Designing a minibinder against MobC

The target is the plasmid mobilization relaxosome protein MobC from Gluconobacter.

Target sequence: MVKKSPAAQGRKRDVRVRLPDDQHGEAVAEAARQGVSLSRYVRTVLLEHCLTRRPPDEVASALSSLSRQLSAIGNNLNQIAHVLNAGNHAPVSQVLKDVQAANSETRALLRNLQP

Starting minibinder sequence: MSRAEKRRRLLELLKEVNENMRQAARVSEPLKEARFRLAAAEANAADPDSPDDPDDQAALIARIEREVRRLTRELAEHIAYGKELLRQMREVVQ

Structure prediction before any mutation:
Amino acid sequence: MVKKSPAAQGRKRDVRVRLPDDQHGEAVAEAARQGVSLSRYVRTVLLEHCLTRRPPDEVASALSSLSRQLSAIGNNLNQIAHVLNAGNHAPVSQVLKDVQAANSETRALLRNLQP
Amino acid sequence: MSRAEKRRRLLELLKEVNENMRQAARVSEPLKEARFRLAAAEANAADPDSPDDPDDQAALIARIEREVRRLTRELAEHIAYGKELLRQMREVVQ
Repeated sequence: MVKKSPAAQGRKRDVRVRLPDDQHGEAVAEAARQGVSLSRYVRTVLLEHCLTRRPPDEVASALSSLSRQLSAIGNNLNQIAHVLNAGNHAPVSQVLKDVQAANSETRALLRNLQP
Repeated sequence: MSRAEKRRRLLELLKEVNENMRQAARVSEPLKEARFRLAAAEANAADPDSPDDPDDQAALIARIEREVRRLTRELAEHIAYGKELLRQMREVVQ
């Protein structure tokens, strides 16, 4: 397959569905309660269903464990950063930023699995 | 990729990244200890009342600095691998 974008694995595709009026209205109302567009709501529900066809807590539990481990590493690095407020600690600071970024990505994956 | 294949791949990646982060945690604790020891050695070297030999103080600082650099590099390698695994998980869910 010839890829047309730099992020070919993440390429988005359109899906068209028809819903009975009552189901459509329920989906619109729920999206509004969550403060998201209908499209965002539908995508979130679909992805959650695809990822949780196995016991629902297995993936979420593993992501939570990962977030806890990243937080613990970050706490250690943050304590180091406070002790060395001055001086050359650029490598430790960069690792701390990378840990924080990884934790943010982990939590984003968790949020995308929840309604 | 099928839905079942995506879920299996995601769980495999999660197992790998959690093991990798356990290894990273084992590095981060001695790194914290080495940084505290380095700060203490530097404070002692800066103290004009210290009874310690300046050459011994400098050698100690250099040794701890090398240990800190090694542990920081090792930790950075684990975190970089973890970030790559997270990127792969993002691709699976999209």

Every structure and outcome here is a computer prediction, and none has been checked in the laboratory.

1. Q: The starting sequence is our first working design. Its Arg22, on helix 1, only grazes target Gln69. What does swapping Arg22 to Glu do to the interaction with the target? A: It is predicted to loosen the interaction greatly. The mutant cannot be placed reliably on MobC, so there are no new contacts to read. The swap reverses the charge and shortens the side chain, and either might matter more than the light contact suggests. Arg22 stays.

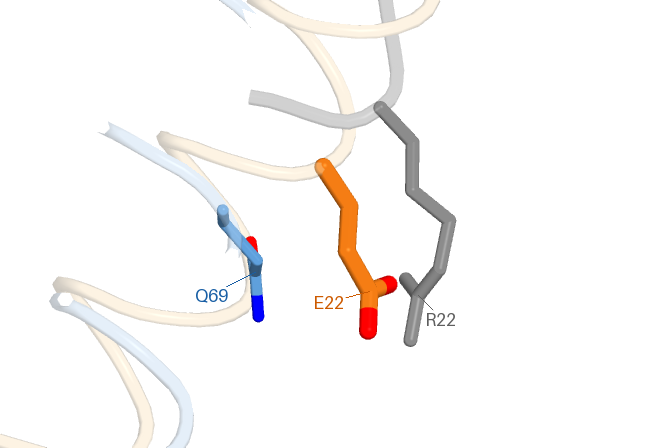
Arg22 to Glu beside target Gln69, with the old side chain in gray, the new one in orange and the target's residue in blue. In every panel, a dashed line is a polar contact in that particular model; a bond that most other predictions lack is treated as absent in the text.

2. Q: Binder Leu11, on helix 1, rests against target Arg54, Glu58 and Val59. What does Leu11 to Arg do to affinity? A: It reduces the predicted affinity. The arginine forms a salt bridge with target Glu58, but binder Asn18 loses its hydrogen bond to target Gln69. In this setting, the new charge pair may not make up for the contacts given up. The working design is unchanged.

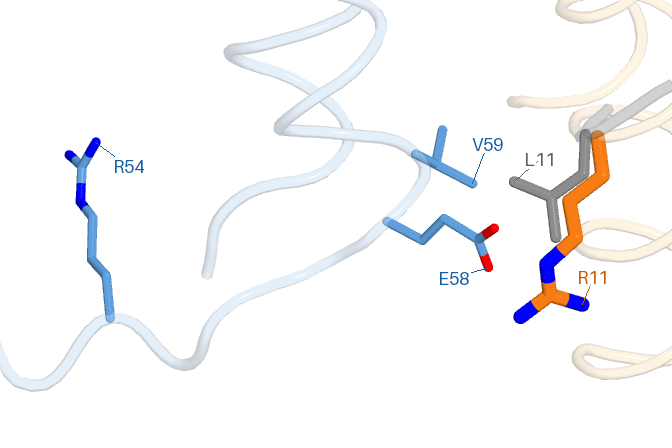
Leu11 to Arg, with target Arg54, Glu58 and Val59.

3. Q: On binder helix 2, Leu75 nestles among target Ile73, Leu77 and Val95, while binder Glu91 has no lasting contact with MobC. Would a mutant with Leu75 to Phe and Glu91 to Phe improve on the working design? A: No, it is a large predicted setback, and neither swap is kept. No dependable bound arrangement emerges. A rigid ring may be too bulky for the hydrophobic patch that holds leucine, though the two swaps cannot be judged separately.

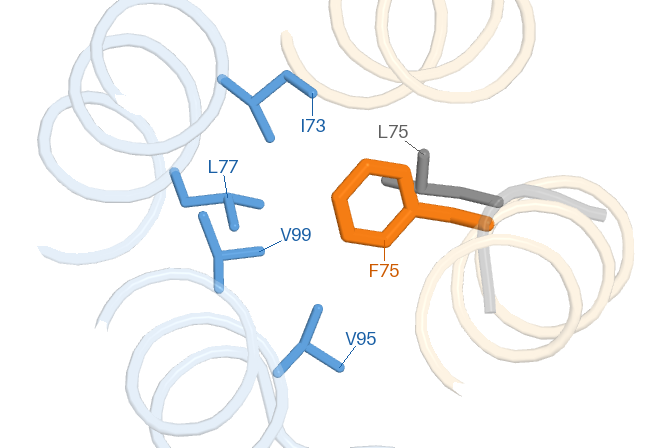
Leu75 to Phe among target Ile73, Leu77, Val95 and Val99.

4. Q: Farther along helix 2, binder Leu86 touches target Ala102, and binder Arg90 forms a salt bridge with target Glu105. What do Leu86 to Tyr and Arg90 to Lys do to the interaction? A: They loosen the modelled interaction severely, leaving no trustworthy complex to inspect. Lysine preserves the positive charge, so the larger, more polar tyrosine is a natural suspect, but either swap could be responsible. Both are set aside.

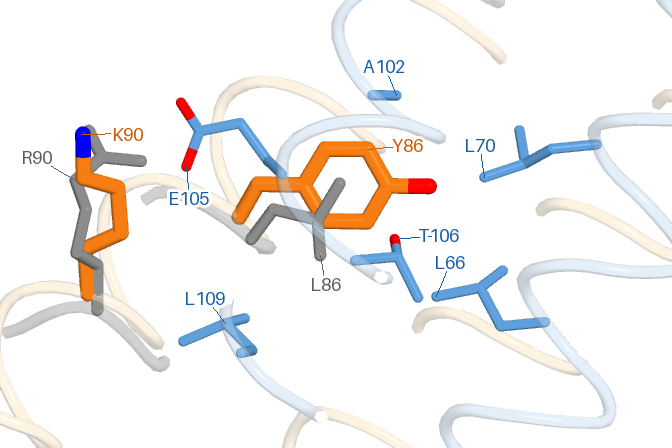
Leu86 to Tyr and Arg90 to Lys, with target Leu66, Leu70, Ala102, Glu105, Thr106 and Leu109.

5. Q: Binder Val17, on helix 1, lies against target Leu66. How does Val17 to Asn affect affinity? A: It raises the predicted affinity by a wide margin. Asparagine lies against the same leucine, so the contacts do not explain the gain. One possibility is that removing valine, which branches right next to the backbone, lets this stretch of helix settle more comfortably. Asn17 joins the working design.

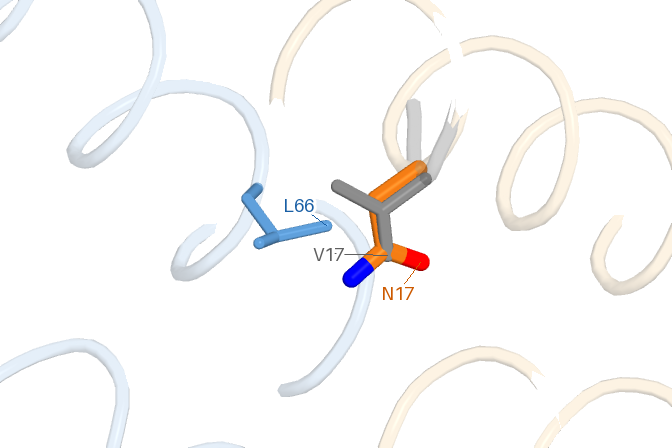
Val17 to Asn next to target Leu66.

6. Q: Binder Met21, one helical turn along, fits against target Leu66, Gln69 and Leu70. Would Met21 to Ile give us a better binder? A: No, it is a predicted setback. Isoleucine touches the same residues, and binder Ala25, Glu29 and Lys32 gain contacts, but binder Arg35 comes away from target Gln79 and Val83. Methionine's flexible, unbranched chain probably follows this surface better than a stiffer hydrophobic one. We keep Met21.

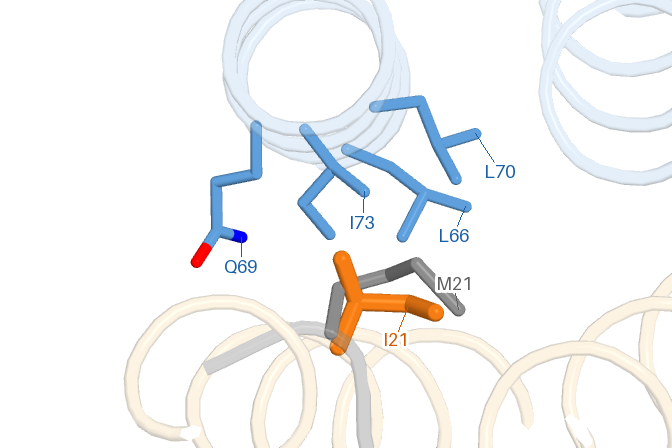
Met21 to Ile, with target Leu66, Gln69, Leu70 and Ile73.

7. Q: In the working design, Arg7 on helix 1 makes a salt bridge with target Asp57 and touches target Val59. Binder Arg22 shares a backbone hydrogen bond with target Gln69. What do Arg7 to Ala and Arg22 to Lys do to the interaction? A: They are predicted to loosen it sharply. The binder shifts, with its Ala7 just brushing target Leu84 and its Lys22 finding no regular partner. Losing the salt bridge may free that end of the helix, although the lysine could also contribute. Both arginines remain.

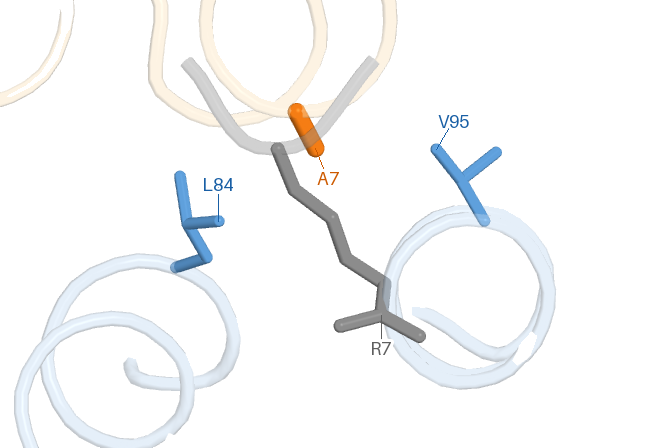
Arg7 to Ala near target Leu84 and Val95, with the old binder laid onto the new pose.

8. Q: Binder Ser28, on helix 1, hydrogen-bonds to target Asn76. What happens to affinity with Ser28 to Ala? A: The computed affinity falls steeply. Alanine makes only faint contact with target Ile73 and Asn76. The swap removes just a hydroxyl group, and alanine generally suits helices well, so the missing hydrogen bond is the likely cause. Ser28 stays.

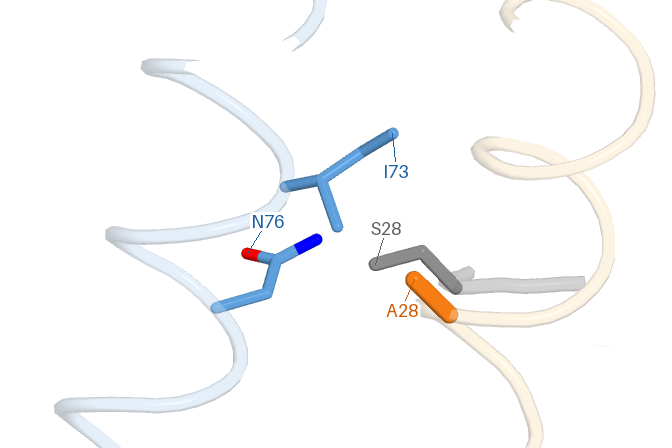
Ser28 to Ala beside target Ile73 and Asn76.

9. Q: Binder Met89, near the end of helix 2, leans on target Leu109. Would Met89 to Trp improve the working design? A: No, the prediction is a major setback. Tryptophan still meets target Leu109, but binder Leu86 parts from target Thr106, and binder Arg35 from target Gln79. The broad ring may disturb the neighboring fit in a way that new contacts on helix 1 cannot repay. Met89 is retained.

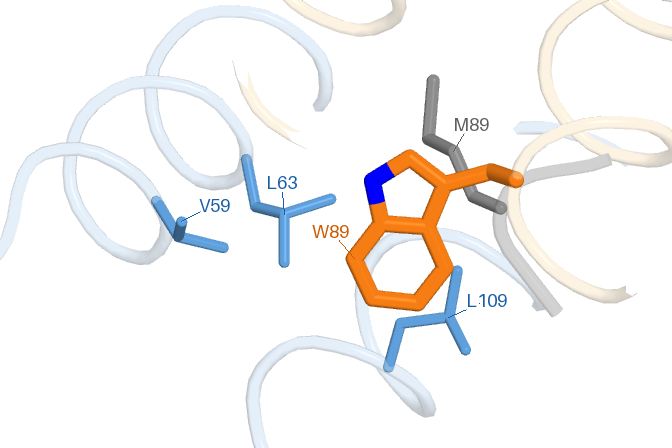
Met89 to Trp, with target Val59, Leu63 and Leu109.

10. Q: Binder Lys32, on helix 1, skims target Asn76 and Ile80, while binder Ile79, on helix 2, sits against target Asp98 and Val99. How do Lys32 to Leu and Ile79 to Arg change the interaction? A: They are expected to loosen it greatly, and the mutant finds no convincing position on MobC. Even with an aspartate nearby, putting a charge where isoleucine was tucked away could be costly. The leucine's share of the blame is unknown, and both swaps are dropped.

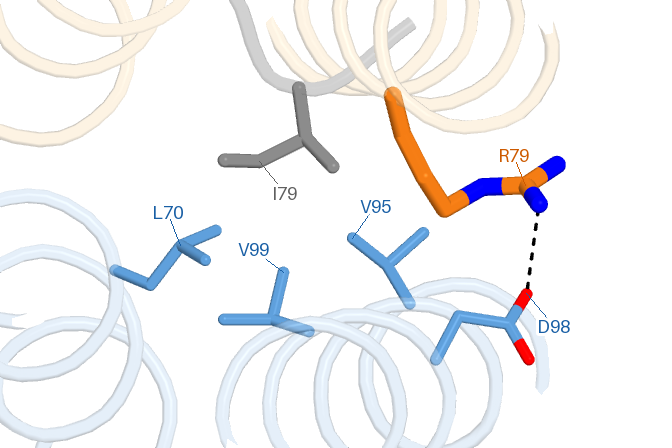
Ile79 to Arg among target Leu70, Val95, Asp98 and Val99.

11. Q: In the working design, Leu86 contacts target Ala102, Glu105 and Thr106. What does Leu86 to His do to affinity? A: It greatly reduces the predicted affinity. Histidine hydrogen-bonds to target Thr106 and still touches target Glu105, but leaves target Ala102, while binder Leu75 loses target Ile73. A polar ring probably fills this space less well than leucine, even when it finds a bonding partner. Leu86 stays.

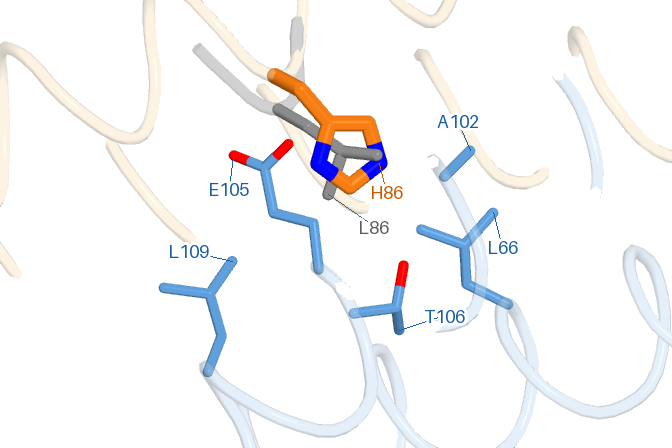
Leu86 to His, with target Leu66, Ala102, Glu105, Thr106 and Leu109.

12. Q: Binder Arg35, on helix 1, stretches across target Gln79, Ile80 and Val83. Would Arg35 to Tyr be a step up? A: No, it is predicted to be a lateral change. Tyrosine reaches target Ile80, Leu84, His89 and Val92, with a hydrogen bond to the histidine. It seems to exchange one set of contacts for another of similar worth, and the working design stands.

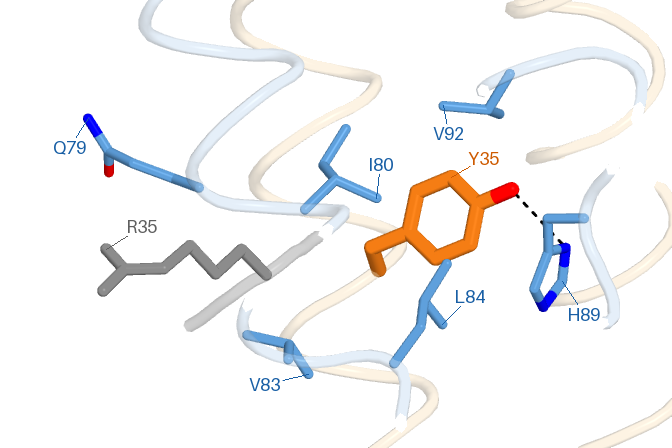
Arg35 to Tyr, with target Gln79, Ile80, Val83, Leu84, His89 and Val92.

13. Q: Binder Leu11 rests on target Glu58 and Val59, and binder Glu65, on helix 2, lightly brushes target Asn85 and Asn88. What do Leu11 to Ile and Glu65 to Leu do to the interaction? A: Nothing notable; the modelled interaction holds. Isoleucine keeps the same partners, and the new leucine settles against target Asn88. Both positions appear to have some latitude, unless opposing effects cancel. Neither swap is carried forward.

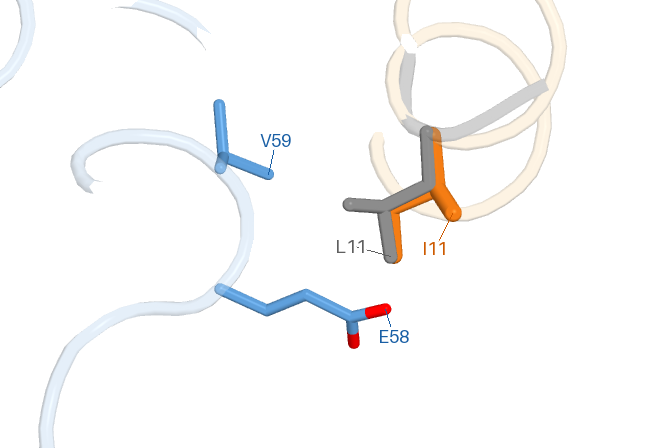
Leu11 to Ile beside target Glu58 and Val59.

14. Q: Binder Asn18, on helix 1, hydrogen-bonds to target Ser65 and Gln69 and to the backbone of target Ala62 and Leu66, and it also presses against that leucine. How does affinity respond to Asn18 to Phe? A: Predicted affinity drops sharply. Phenylalanine merely rests on target Gln69, and binder Arg22 loses its backbone hydrogen bond to that residue. An amide can both donate and accept hydrogen bonds, so replacing it with a nonpolar ring probably dismantles an important anchor. We keep Asn18.

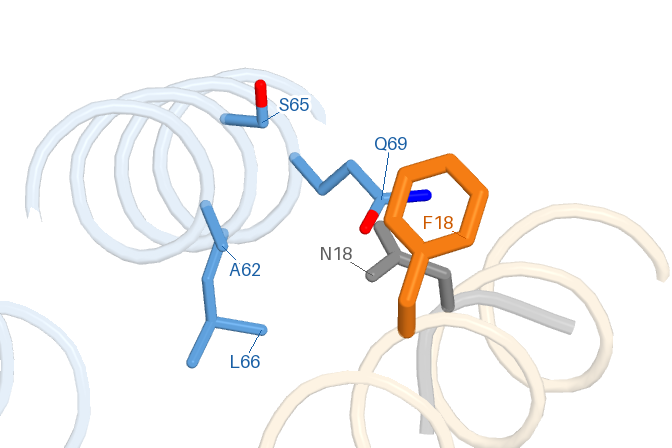
Asn18 to Phe, with target Ala62, Ser65, Leu66 and Gln69.

15. Q: Binder Arg35 still lies across target Gln79, Ile80 and Val83. Would Arg35 to Met improve our binder? A: No, the computed result is about level. Methionine touches target Ile80 and Leu84, while binder Glu29 and Lys32 gain hydrogen bonds to target Asn76. This largely hydrophobic patch apparently has no particular need for arginine's charge. The working design is unchanged.

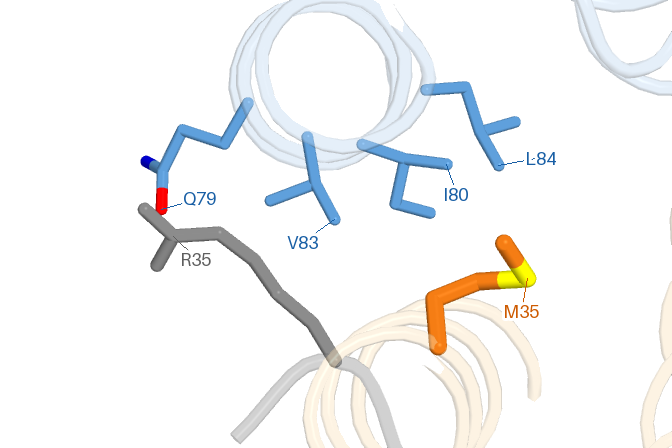
Arg35 to Met near target Gln79, Ile80, Val83 and Leu84.

16. Q: Binder Arg7 pairs with target Asp57 and touches target Val59, while binder Lys83, on helix 2, forms a salt bridge with target Asp98. What do Arg7 to Ile and Lys83 to Met do to the interaction? A: They loosen the predicted interaction drastically. The binder adopts a different pose, with its Ile7 against target Leu110, Leu113 and Gln114 and its Met83 against target Leu77. The charge pairs may help align the helices, though their separate roles are unresolved. Both swaps are discarded.

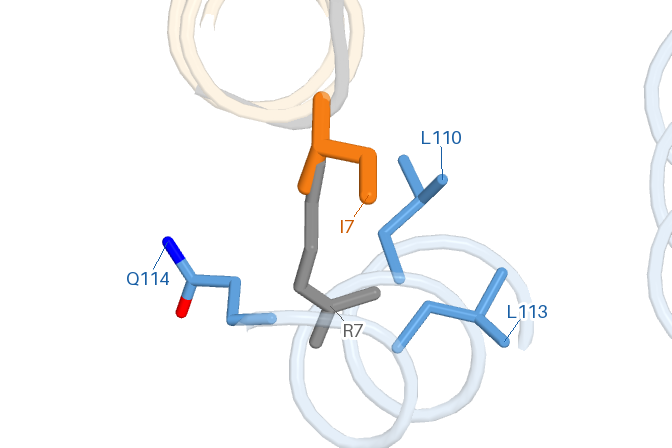
Arg7 to Ile near target Leu110, Leu113 and Gln114, with the old binder laid onto the new pose.

17. Q: Binder Thr72, on helix 2, sits against target Pro91 and Val92, and binder Lys83 pairs with target Asp98. What do Thr72 to Val and Lys83 to Arg do to affinity? A: They leave predicted affinity about where it was. Valine keeps threonine's partners, while arginine bridges to target Asp98 and Glu105 and touches target Ala102. Meanwhile, binder Asn18 and Arg22 lose some contacts. Preserving shape at one site and charge at the other may explain the even result. Neither swap is adopted.

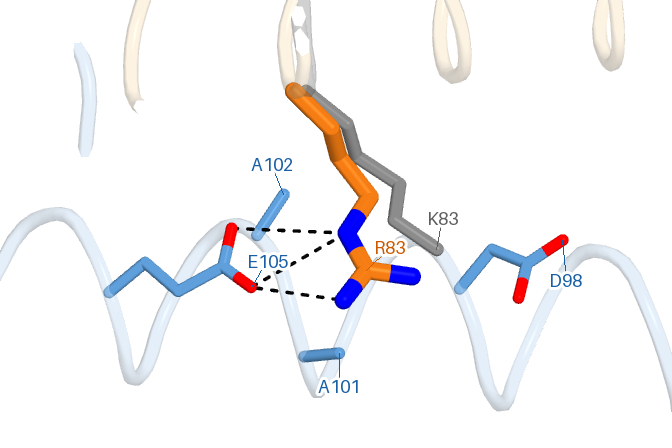
Lys83 to Arg, with target Asp98, Ala101, Ala102 and Glu105.

18. Q: Binder Glu65 has only glancing contact with target Asn85 and Asn88. Would Glu65 to Arg improve on the working design? A: No, it is a predicted setback. The arginine finds no stable partner, and binder Arg35 loses touch with target Gln79. These small changes in contact do not clearly explain the result, though a positive charge may be unwelcome here. Glu65 stays.

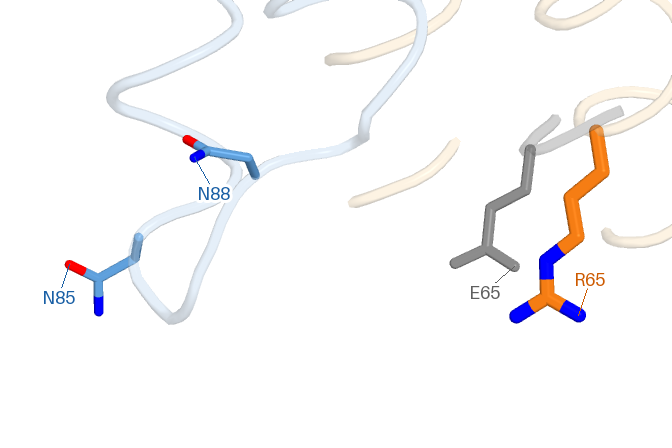
Glu65 to Arg beside target Asn85 and Asn88.

19. Q: Binder Leu11 contacts target Glu58 and Val59, and binder Arg35 contacts target Gln79, Ile80 and Val83. What do Leu11 to Arg and Arg35 to Ala do to the interaction? A: They are predicted to tighten it. Binder Arg11 forms a salt bridge with target Glu58, and binder Ala35 fits against target Ile80 and Leu84. Binder Glu29 and Lys32 also hydrogen-bond to target Asn76 and Gln79, respectively. The small alanine may let the helix sit in a way that suits the new charge pair. Leu11 to Arg alone did worse, but that was before Asn17 arrived, so neither swap can take sole credit. Both enter the working design.

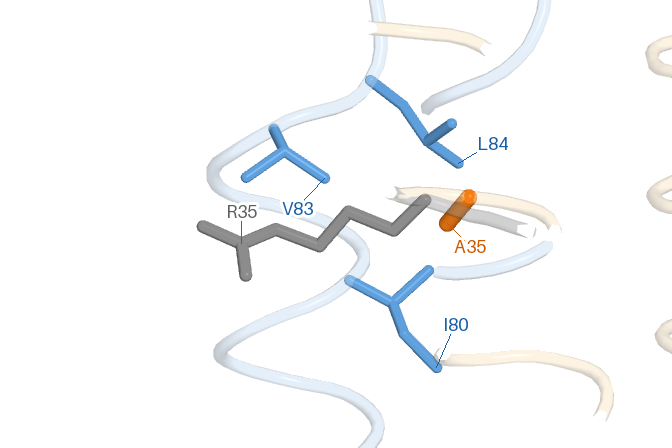
Arg35 to Ala near target Ile80, Val83 and Leu84, with the old binder laid onto the new pose.

The best design of the series combines Leu11 to Arg, Val17 to Asn and Arg35 to Ala. It is predicted to bind far better than the starting sequence, and its interface is modelled with confidence.

Final sequence: MSRAEKRRRLRELLKENNENMRQAARVSEPLKEAAFRLAAAEANAADPDSPDDPDDQAALIARIEREVRRLTRELAEHIAYGKELLRQMREVVQ

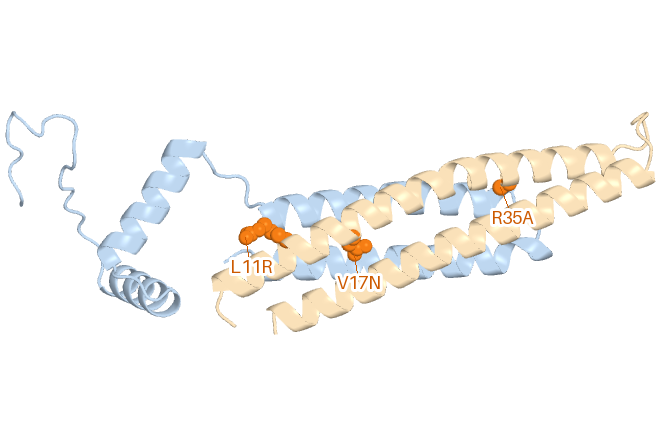
The whole final complex, with MobC in pale blue, the binder in pale orange and the side chains that differ from the start as orange spheres.

The predictions favor a binder that lays nonaromatic, hydrophobic side chains along MobC's helices. On helix 1, binder Leu14 covers target Val59, Ala62 and Leu63, and the flexible binder Met21 meets target Leu66 and Leu70. On helix 2, binder Leu75, Ile79, Leu86 and Met89 follow a strip from target Val95 to Leu109.

They also favor small polar side chains that hydrogen-bond beside this strip, notably binder Asn18 near target Ser65 and Gln69, and binder Ser28 at target Asn76. Asparagine is strongly preferred to valine at binder position 17, as is arginine to glutamate at 22. Positive side chains at binder positions 7, 83 and 90 complement target Asp57, Asp98 and Glu105, respectively. Binder position 35 accepts varied side chains, and the top design pairs alanine there with arginine at 11.

The predictions argue against rings at binder positions 18, 86 and 89, isoleucine at 21, alanine at 28 and arginine at 65. With less certainty, because these swaps came in pairs, they also discourage a ring at 75, a charge at 79 and removing the charges at 7 and 83. Several poorer mutants gain hydrogen bonds, so a new contact is best weighed against whatever fit it disturbs.